Designing an antibody Fv against a Flavobacterium DUF2283 domain-containing protein

Target sequence: MEKITYDGMRNFILENELTDSVAISLHPDSFDDLVMDYLDVNGNQIERPFEILGIEILQDFSGAVEKDKVNLLDAVK

Starting Fv, with each chain numbered sequentially: VH: QITLKESGPTLVKPTQTLTLTCTVSGFSLTGYVVNWIRQPPGKALEWLGVIFHEGSTHYNAAFMSRLTITKDNSKNQVVLTMNNMDPVDTATYYCARGSELGQFSLFDYWGQGTLVTVSS VL: DIQMTQSPSSLSASVGDRVTITCKASQDINEFLAWYQQKPGKAPKLLIYDGDIRYTGVPDRFSGSGYGTDFTFTISSLQPEDIATYFCQQDKTLPGTFGQGTKLEIK

This is the structural model for those sequences.
């Protein structure tokens, strides 16, 4: 399984033509990996809500999402 | 019952390296992130850094050149190392657990704190 | 870094009084503000998160409100055990920054 990176997530969003109608849910370890990579490429700056290309990135604490897998949720507006 | 406890109290001399150990109980270091925060006398609390689930770290830019956080999941220990201590680093140091309810800096359980005095 | 300014720095009130403490952020933090209580010689305790949500087990006399830059913490009827320092913290960005604290005393 590929480690989730900032560039990988950007490519996933673009290739699947995702819009802000969805949010992305990640295993906590994968969320941490993405946050760390994002900080490296964004000048150590990060804000809540954490978004990539307008898509909110969330942590899954239920155990339903495996490490290095991506789950899509309906966004709450 | 969830607890965190910092080692100490500690007296260090200027230029020496500080090492503090946070021992945790009631939760797993693979399940929760741990932060270090300090409070200089008469001043606001300052966030120092975090160690994430998988062991990577992020530090406050003001301290990153002399700060290292490590952990041993099997020993339930998180270790702060801070080089080149100065009298202005005199403070109470806390370890704290990150909450699932927050995202970056929400701390649901804290240690009681340990006094670090930097003096000749 | 986002600066957090609390007021007042200290206050004295009687049992049964309504107590209000404010916290101002130097920029918009949405609702992402927490309130903590720290009794002398004890670890801080989380009371309120996301501006107005009580943490589990926190008595309902403690409440929070606000959005954006201006936040208020309220104790509806002060109790003797509420002697503590109260401080706010933003969870909008890293590093999470704290207010300087408000020392609350009972007359």
């Amino acid at each position: 399984m590929e480690k989730i990176t900032y560039d990988g997530m950007r490519n996933f969003i673009l290739e699947n033509e995702l819009t802000d109608s969805v949010a992305i849910s990640l295993h906590p370890d994968s969320f941490d990996d993405l946050v760390m990579d994002y900080l490296d490429v964004n000048g150590n700056q990060i804000e809540r809500p954490f978004e990539i290309l307008g898509i909110e990135i969330l942590q899954d604490f239920s155990g339903a999402v495996e490490k290095d897998k991506v789950n899509l949720l309906d966004a709450v507006k | 019952q969830i607890t965190l406890k910092e080692s100490g109290p500690t007296l260090v001399k200027p230029t020496q390296t500080l090492t503090l150990t946070c021992t945790v109980s009631g939760f797993s270091l693979t399940g929760y992130v741990v932060n270090w925060i300090r409070q200089p006398p008469g001043k606001a609390l300052e966030w120092l850094g975090v160690i994430f689930h998988e062991g990577s770290t992020h530090y406050n830019a003001a301290f990153m050149s002399r700060l290292t956080i490590t952990k041993d999941n099997s020993k339930n220990q998180v270790v702060l190392t801070m080089n080149n201590m100065d009298p202005v680093d005199t403070a109470t140091y806390y370890c704290a657990r990150g909450s699932e309810l927050g995202q970056f800096s929400l701390f649901d359980y804290w240690g009681q704190g340990t006094l670090v005095t930097v003096s000749s | 870094d986002i600066q957090m300014t609390q007021s007042p720095s200290s206050l004295s009130a009687s049992v049964g009084d309504r107590v209000t403490i404010t916290c101002k952020a130097s920029q918009d933090i949405n609702e992402f503000l927490a309130w903590y209580q720290q009794k002398p010689g004890k670890a801080p305790k989380l009371l309120i998160y996301d501006g107005d949500i009580r943490y589990t087990g926190v008595p309902d006399r403690f409440s929070g409100s606000g959005y954006g830059t201006d936040f208020t913490f309220t104790i509806s009827s002060l109790q003797p055990e509420d002697i503590a320092t109260y401080f706010c913290q933003q969870d909008k960005t890293l590093p999470g920054t704290f207010g300087q604290g408000t020392k609350l005393e009972i007359k």

The structures and binding effects described here may be plausible, but all are computed rather than measured.

(1) Q: What happens with arginine in place of heavy-chain His53, which rests against the target's Asp32 and hydrogen-bonds to it through both backbone and side chain?

A: Predicted affinity rises, and this mutant becomes the parent sequence. Arginine keeps the backbone hydrogen bond and forms a salt bridge with Asp32. It also lies against the target's Pro28 and hydrogen-bonds to that residue's backbone and to target Gln59, while heavy-chain Ser56 meets target Met36. A long, positive side chain probably suits this acidic helix because it can pair with the charge and reach neighbouring groups too.

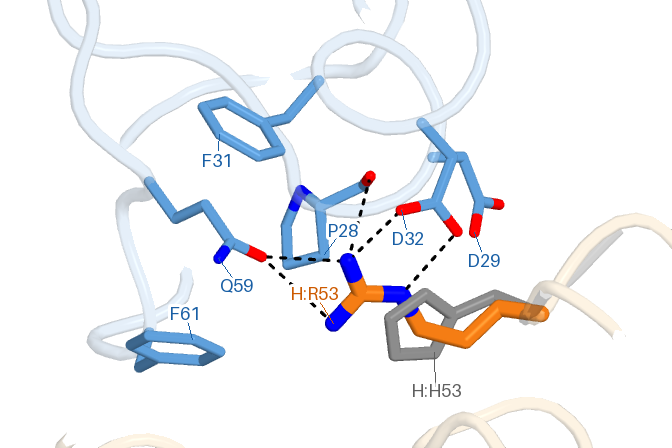
Arginine (orange) in place of heavy-chain His53 (gray), with target residues including Pro28, Asp32 and Gln59 in blue. In every panel, a dashed line is a polar contact in that particular model; the description keeps to bonds found in a majority of the models.

(2) Q: Light-chain Asn30 only grazes the target's Arg48. What does leucine do in its place?

A: Predicted affinity stays about level, and the parent sequence is kept. Leucine brushes target Arg48 and Pro49, and light-chain Lys92 stops packing against target Glu47. Position 30 seems too peripheral for the change to matter.

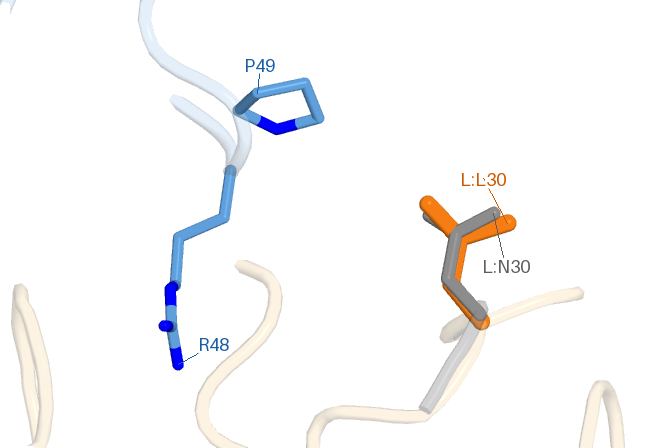
Leucine in place of light-chain Asn30, with target Arg48 and Pro49.

(3) Q: How does the design fare with tryptophan in place of light-chain Asp50, which forms a salt bridge with the target's Arg48?

A: This mutant is expected to be a much weaker binder and is set aside. Tryptophan hardly reaches Arg48. Heavy-chain Gln103 also loses contact with that arginine, and heavy-chain Arg53 loses its hydrogen bond to target Pro28, although heavy-chain Phe104 now meets target Val35. The bulky, neutral ring apparently cannot make up for the lost charge pairing.

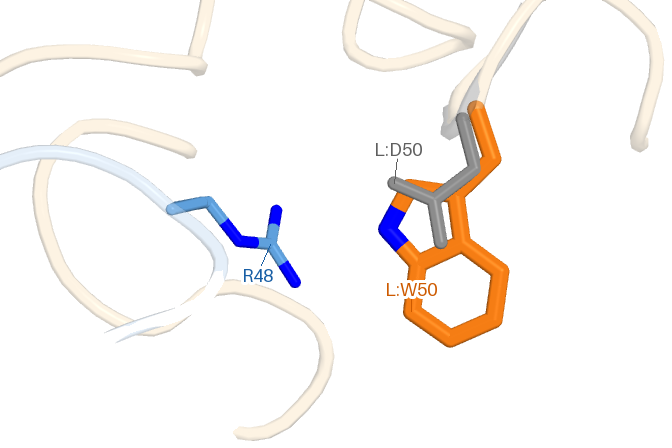
Tryptophan in place of light-chain Asp50, with target Arg48.

(4) Q: Heavy-chain Arg53 engages the target's Pro28, Asp32 and Gln59. What is the effect of methionine in its place?

A: Predicted affinity falls sharply, so arginine stays. Methionine still lies against Pro28, but the salt bridge and hydrogen bonds are gone. This suggests that length without polar groups is not enough here.

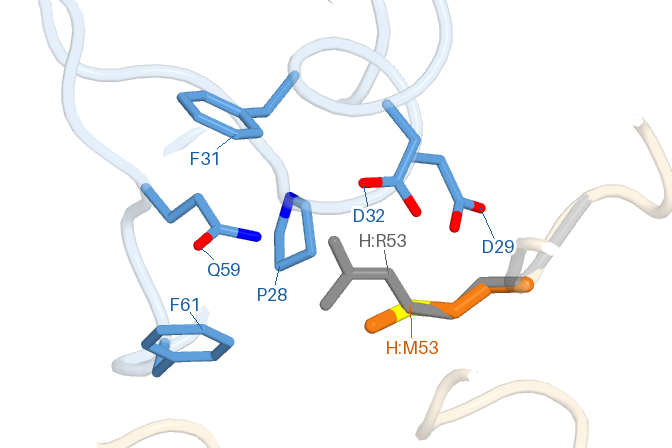
Methionine in place of heavy-chain Arg53, with target residues including Pro28, Asp32 and Gln59.

(5) Q: What about isoleucine in place of heavy-chain Arg53, the partner of target Pro28, Asp32 and Gln59?

A: The mutation is predicted to diminish binding greatly and is not kept. Isoleucine makes only glancing contact with target Asp29 and Asp32. A short, branched hydrocarbon probably has neither the reach nor the chemistry for this acidic patch.

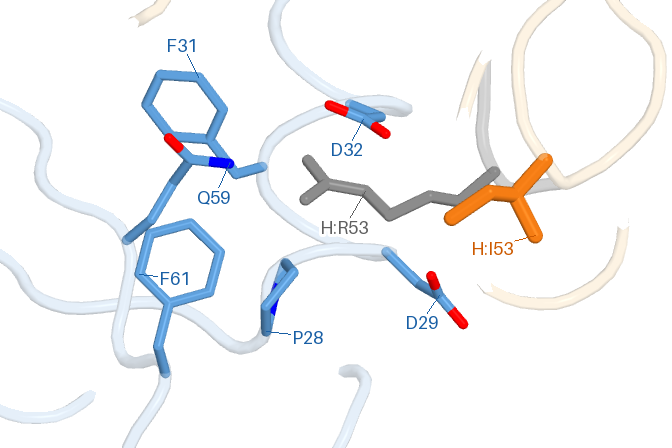
Isoleucine in place of heavy-chain Arg53, with target residues including Pro28, Asp29 and Asp32.

(6) Q: Light-chain Asp50 and Asp91 each form a salt bridge with the target's Arg48. What follows from glutamine in place of Asp50 together with tryptophan in place of Asp91?

A: Predicted affinity decreases, and the parent sequence stands. Glutamine has no lasting contact with the target, while tryptophan lies against Arg48. Heavy-chain Phe52 and Phe104 gain contact with target Val35, but heavy-chain Gln103 parts from Arg48, and target Glu47 loses its packing with Phe104 and a salt bridge with light-chain Lys92. Removing the negative charges around Arg48 is the likely cost, perhaps partly offset by the new packing, though the share of each mutation is unknown.

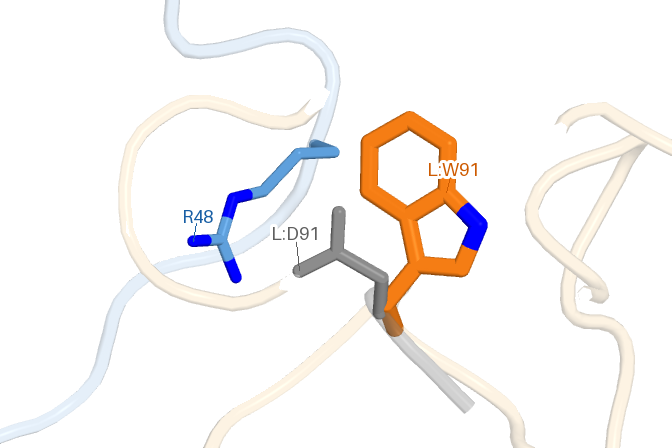
Tryptophan in place of light-chain Asp91, with target Arg48.

(7) Q: Heavy-chain Ser56 touches the target's Met36, while light-chain Gly96 has no consistent target contact. What comes of aspartate in place of Ser56 plus alanine in place of Gly96?

A: The pair is predicted to boost binding, and both mutations enter the parent sequence. Aspartate still touches Met36, although it sits near the like charge of target Asp33, and alanine makes no consistent contact. Elsewhere, heavy-chain Gln103 gains hydrogen bonds to the backbone of target Phe50 and Ile57, and heavy-chain Phe104 settles against Phe50. The benefit may come from a better-seated CDR-H3 loop, but neither mutation can be credited alone.

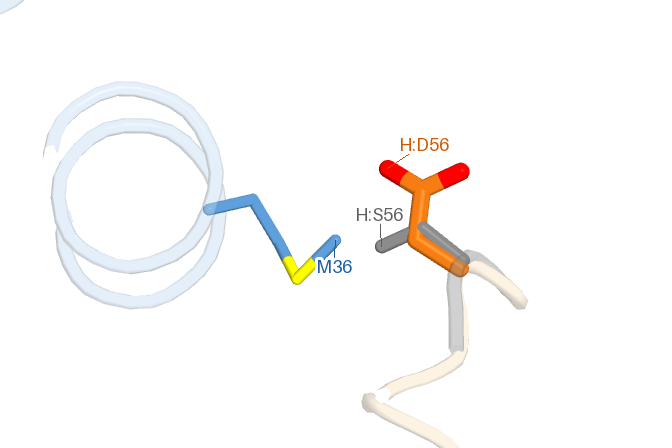
Aspartate in place of heavy-chain Ser56, with target Met36.

(8) Q: In this parent sequence, light-chain Asn30 still just skims the target's Arg48. How does leucine in its place fare here?

A: Predicted affinity is essentially unchanged, so asparagine remains. Leucine again only brushes target Arg48 and Pro49, probably burying too little surface to help.

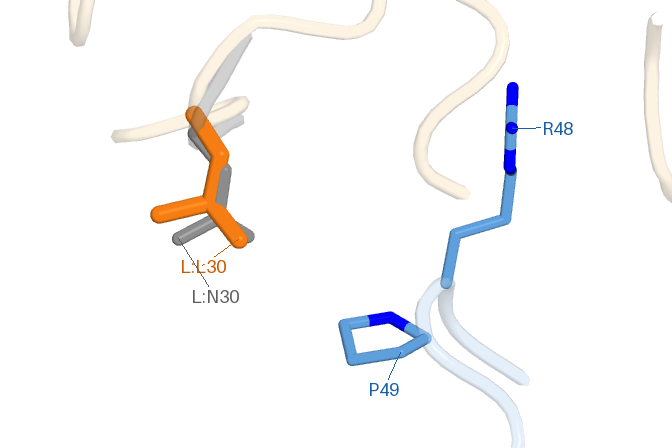
Leucine in place of light-chain Asn30, with target Arg48 and Pro49.

(9) Q: Heavy-chain Glu54 touches target Asp29, lies near target Asp33 and forms a salt bridge with target Lys67. Light-chain Lys92 packs and pairs its charge with target Glu47, and hydrogen-bonds to the backbone of target Arg48. What happens with aspartate in place of Glu54 and tyrosine in place of Lys92?

A: The mutant is expected to be a weaker binder, and neither mutation is kept. Aspartate loses Lys67 and Asp29 but stays near the negative Asp33. Tyrosine lies against Glu47 and Arg48, hydrogen-bonds to Glu47 and retains the backbone-to-backbone bond with Arg48. Heavy-chain Phe104 separates from target Phe50. Lost charge pairing may be responsible, but this mutant alone cannot show at which position.

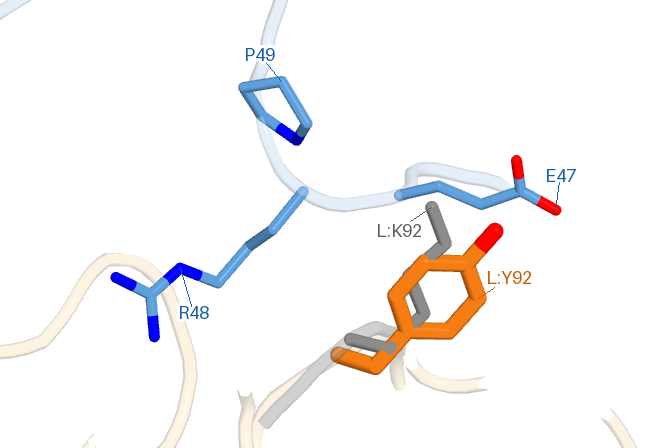
Tyrosine in place of light-chain Lys92, with target Glu47, Arg48 and Pro49.

(10) Q: What does histidine, the starting residue, do in place of heavy-chain Arg53, which contacts target Pro28, Asp32 and Gln59?

A: Predicted affinity falls, and arginine is retained. Histidine touches Pro28 and hydrogen-bonds to Asp32, but lacks the salt bridge and the hydrogen bonds to Pro28 and Gln59. Heavy-chain Phe104 also loses target Phe50. Keeping some polar bonding to Asp32 may explain why histidine costs less than methionine or isoleucine does in the earlier parent sequence.

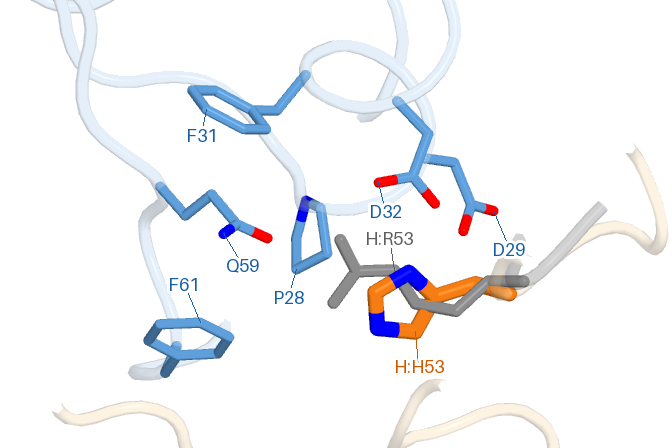
Histidine in place of heavy-chain Arg53, with target residues including Pro28, Asp32 and Gln59.

(11) Q: Light-chain Lys92 engages target Glu47 and the backbone of target Arg48. What if tyrosine in its place is the only mutation?

A: Predicted affinity holds about steady, and the parent sequence keeps lysine. Tyrosine preserves the backbone-to-backbone bond, lies against both target residues and trades the Glu47 salt bridge for a hydrogen bond. The loss in mutant 9 therefore probably stems from heavy-chain Asp54, alone or in combination with the tyrosine.

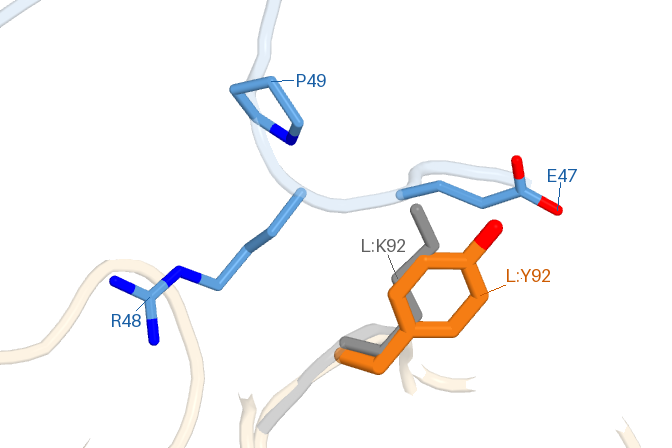
Tyrosine in place of light-chain Lys92, with target Glu47, Arg48 and Pro49.

(12) Q: Heavy-chain Glu54 pairs with target Lys67 while sitting close to the acidic target residues Asp29 and Asp33. What is the effect of lysine in its place?

A: The mutant is expected to bind about as well as the parent sequence and is not adopted. Lysine rests against both aspartates and forms a salt bridge with Asp33, giving up the one with Lys67. A long side chain of either charge can apparently find a partner here, whereas the shorter aspartate finds none.

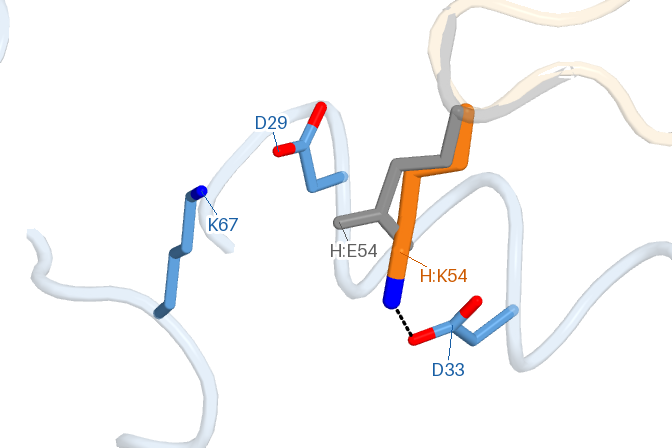
Lysine in place of heavy-chain Glu54, with target Asp29, Asp33 and Lys67.

(13) Q: How does valine fare in place of heavy-chain Phe104, whose ring lies against the target's loop residues Ile46, Glu47, Arg48 and Phe50?

A: Predicted affinity decreases, so phenylalanine stays. Valine keeps no stable contact with the target. Hydrogen bonds to the target's backbone also disappear, from heavy-chain Gln103 to Phe50 and Ile57 and from heavy-chain Arg53 to Pro28. The large ring probably both fills this space and steadies the surrounding interface.

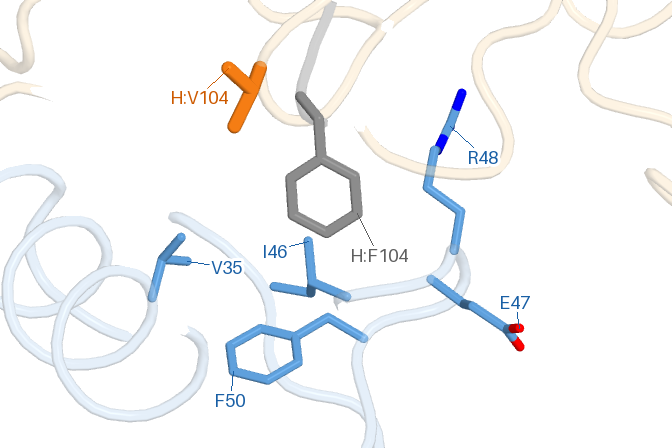
Valine in place of heavy-chain Phe104, with target Val35, Ile46, Glu47, Arg48 and Phe50.

(14) Q: Heavy-chain Arg53 holds target Pro28, Asp32 and Gln59, and heavy-chain Phe104 covers the target loop around Arg48. What results from histidine in place of Arg53 with isoleucine in place of Phe104?

A: Together they are predicted to diminish binding severely, and both are discarded. The complex cannot be modelled reliably, so no new contacts can be described. Mutants 10 and 13 suggest that separate anchors are being weakened at once.

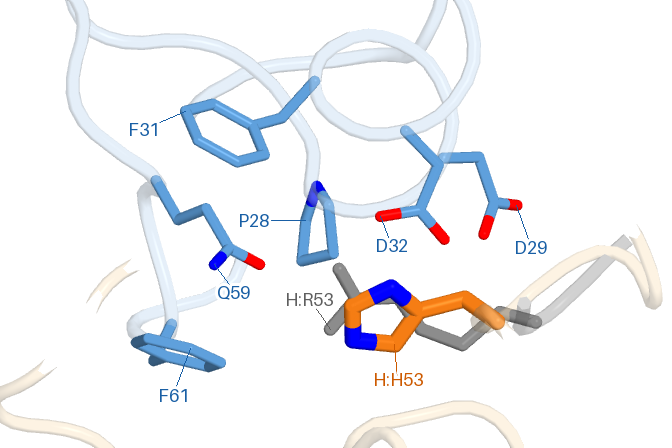
Histidine in place of heavy-chain Arg53, with target residues including Pro28, Asp32 and Gln59.

(15) Q: What happens with lysine in place of light-chain Pro95, a CDR-L3 residue with no persistent target contact?

A: Predicted affinity increases, and the mutant becomes the parent sequence. Lysine has no persistent contact either, and light-chain Lys92 loses its salt bridge with target Glu47. The contacts do not explain the gain, though replacing a rigid proline could alter the loop's shape.

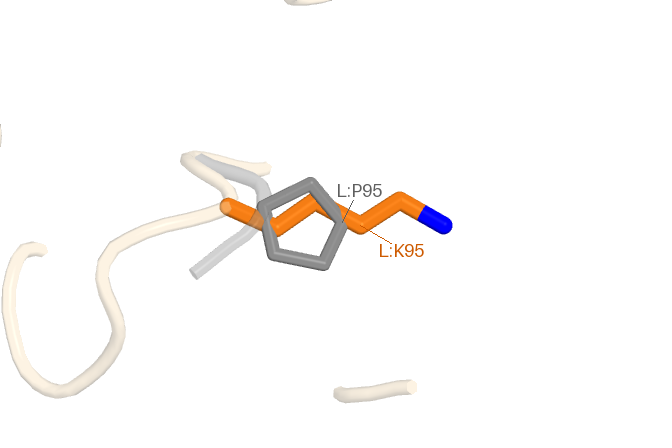
Lysine in place of light-chain Pro95, with no target residue near enough to be drawn.

(16) Q: Light-chain Lys92 now rests against target Glu47 and hydrogen-bonds to the backbone of target Arg48. What does aspartate do in its place?

A: This mutant is expected to be a weaker binder, so lysine remains. Aspartate keeps only the backbone-to-backbone bond and puts a negative charge beside Glu47. Light-chain Asp91 no longer packs against Arg48, nor light-chain Leu94 against target Ile46. Since neutral tyrosine is tolerated, repulsion and lost packing are likelier causes than the missing positive charge.

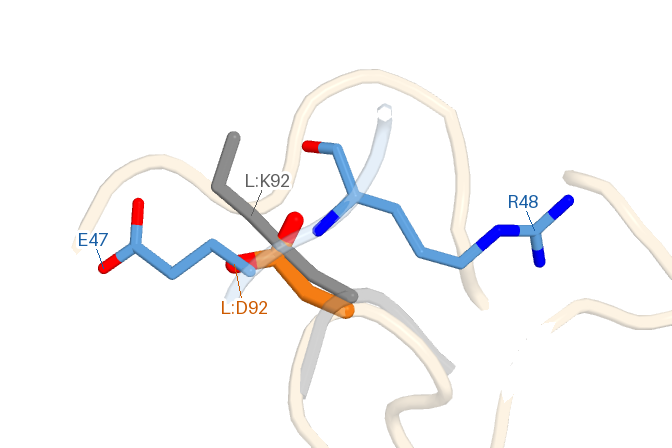
Aspartate in place of light-chain Lys92, with target Glu47 and Arg48.

The best design overall is mutant 15, which has a confidently modelled interface and is expected to be a much stronger binder than the starting Fv. It carries arginine in place of heavy-chain His53, aspartate in place of heavy-chain Ser56, lysine in place of light-chain Pro95 and alanine in place of light-chain Gly96.

Final sequence: VH: QITLKESGPTLVKPTQTLTLTCTVSGFSLTGYVVNWIRQPPGKALEWLGVIFREGDTHYNAAFMSRLTITKDNSKNQVVLTMNNMDPVDTATYYCARGSELGQFSLFDYWGQGTLVTVSS VL: DIQMTQSPSSLSASVGDRVTITCKASQDINEFLAWYQQKPGKAPKLLIYDGDIRYTGVPDRFSGSGYGTDFTFTISSLQPEDIATYFCQQDKTLKATFGQGTKLEIK

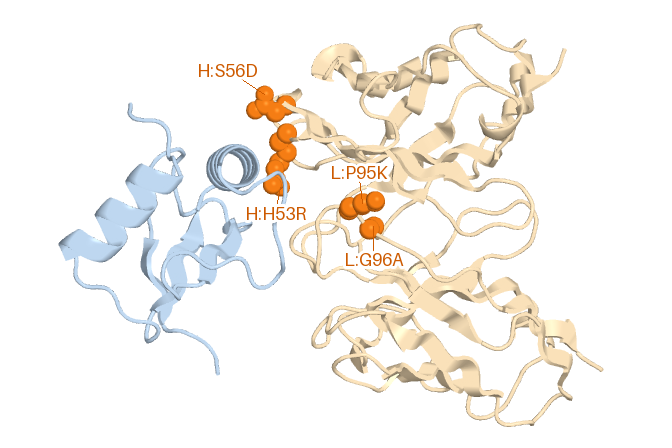
The whole final complex, with the target pale blue, the binder pale orange and side chains that differ from the start as orange spheres.

Q: What does this target want from a binder?

A: At the target's acidic helix, the predictions favor arginine at heavy-chain 53, which pairs with target Asp32 and reaches Pro28 and Gln59. Around the target's Arg48, they favor the negative charges of light-chain Asp50 and Asp91 and a large aromatic ring at heavy-chain 104, with heavy-chain Gln103 bonding to the target's backbone. Light-chain 92 accepts lysine or tyrosine, and heavy-chain 54 accepts glutamate or lysine. Light-chain Lys95 and the combination of heavy-chain Asp56 with light-chain Ala96 are also favored, possibly through effects on loop shape.

The predictions argue against methionine, isoleucine or histidine at heavy-chain 53, a small aliphatic residue at heavy-chain 104, and removing the acidic partners of target Arg48. They also disfavor aspartate at light-chain 92 and, less certainly, at heavy-chain 54.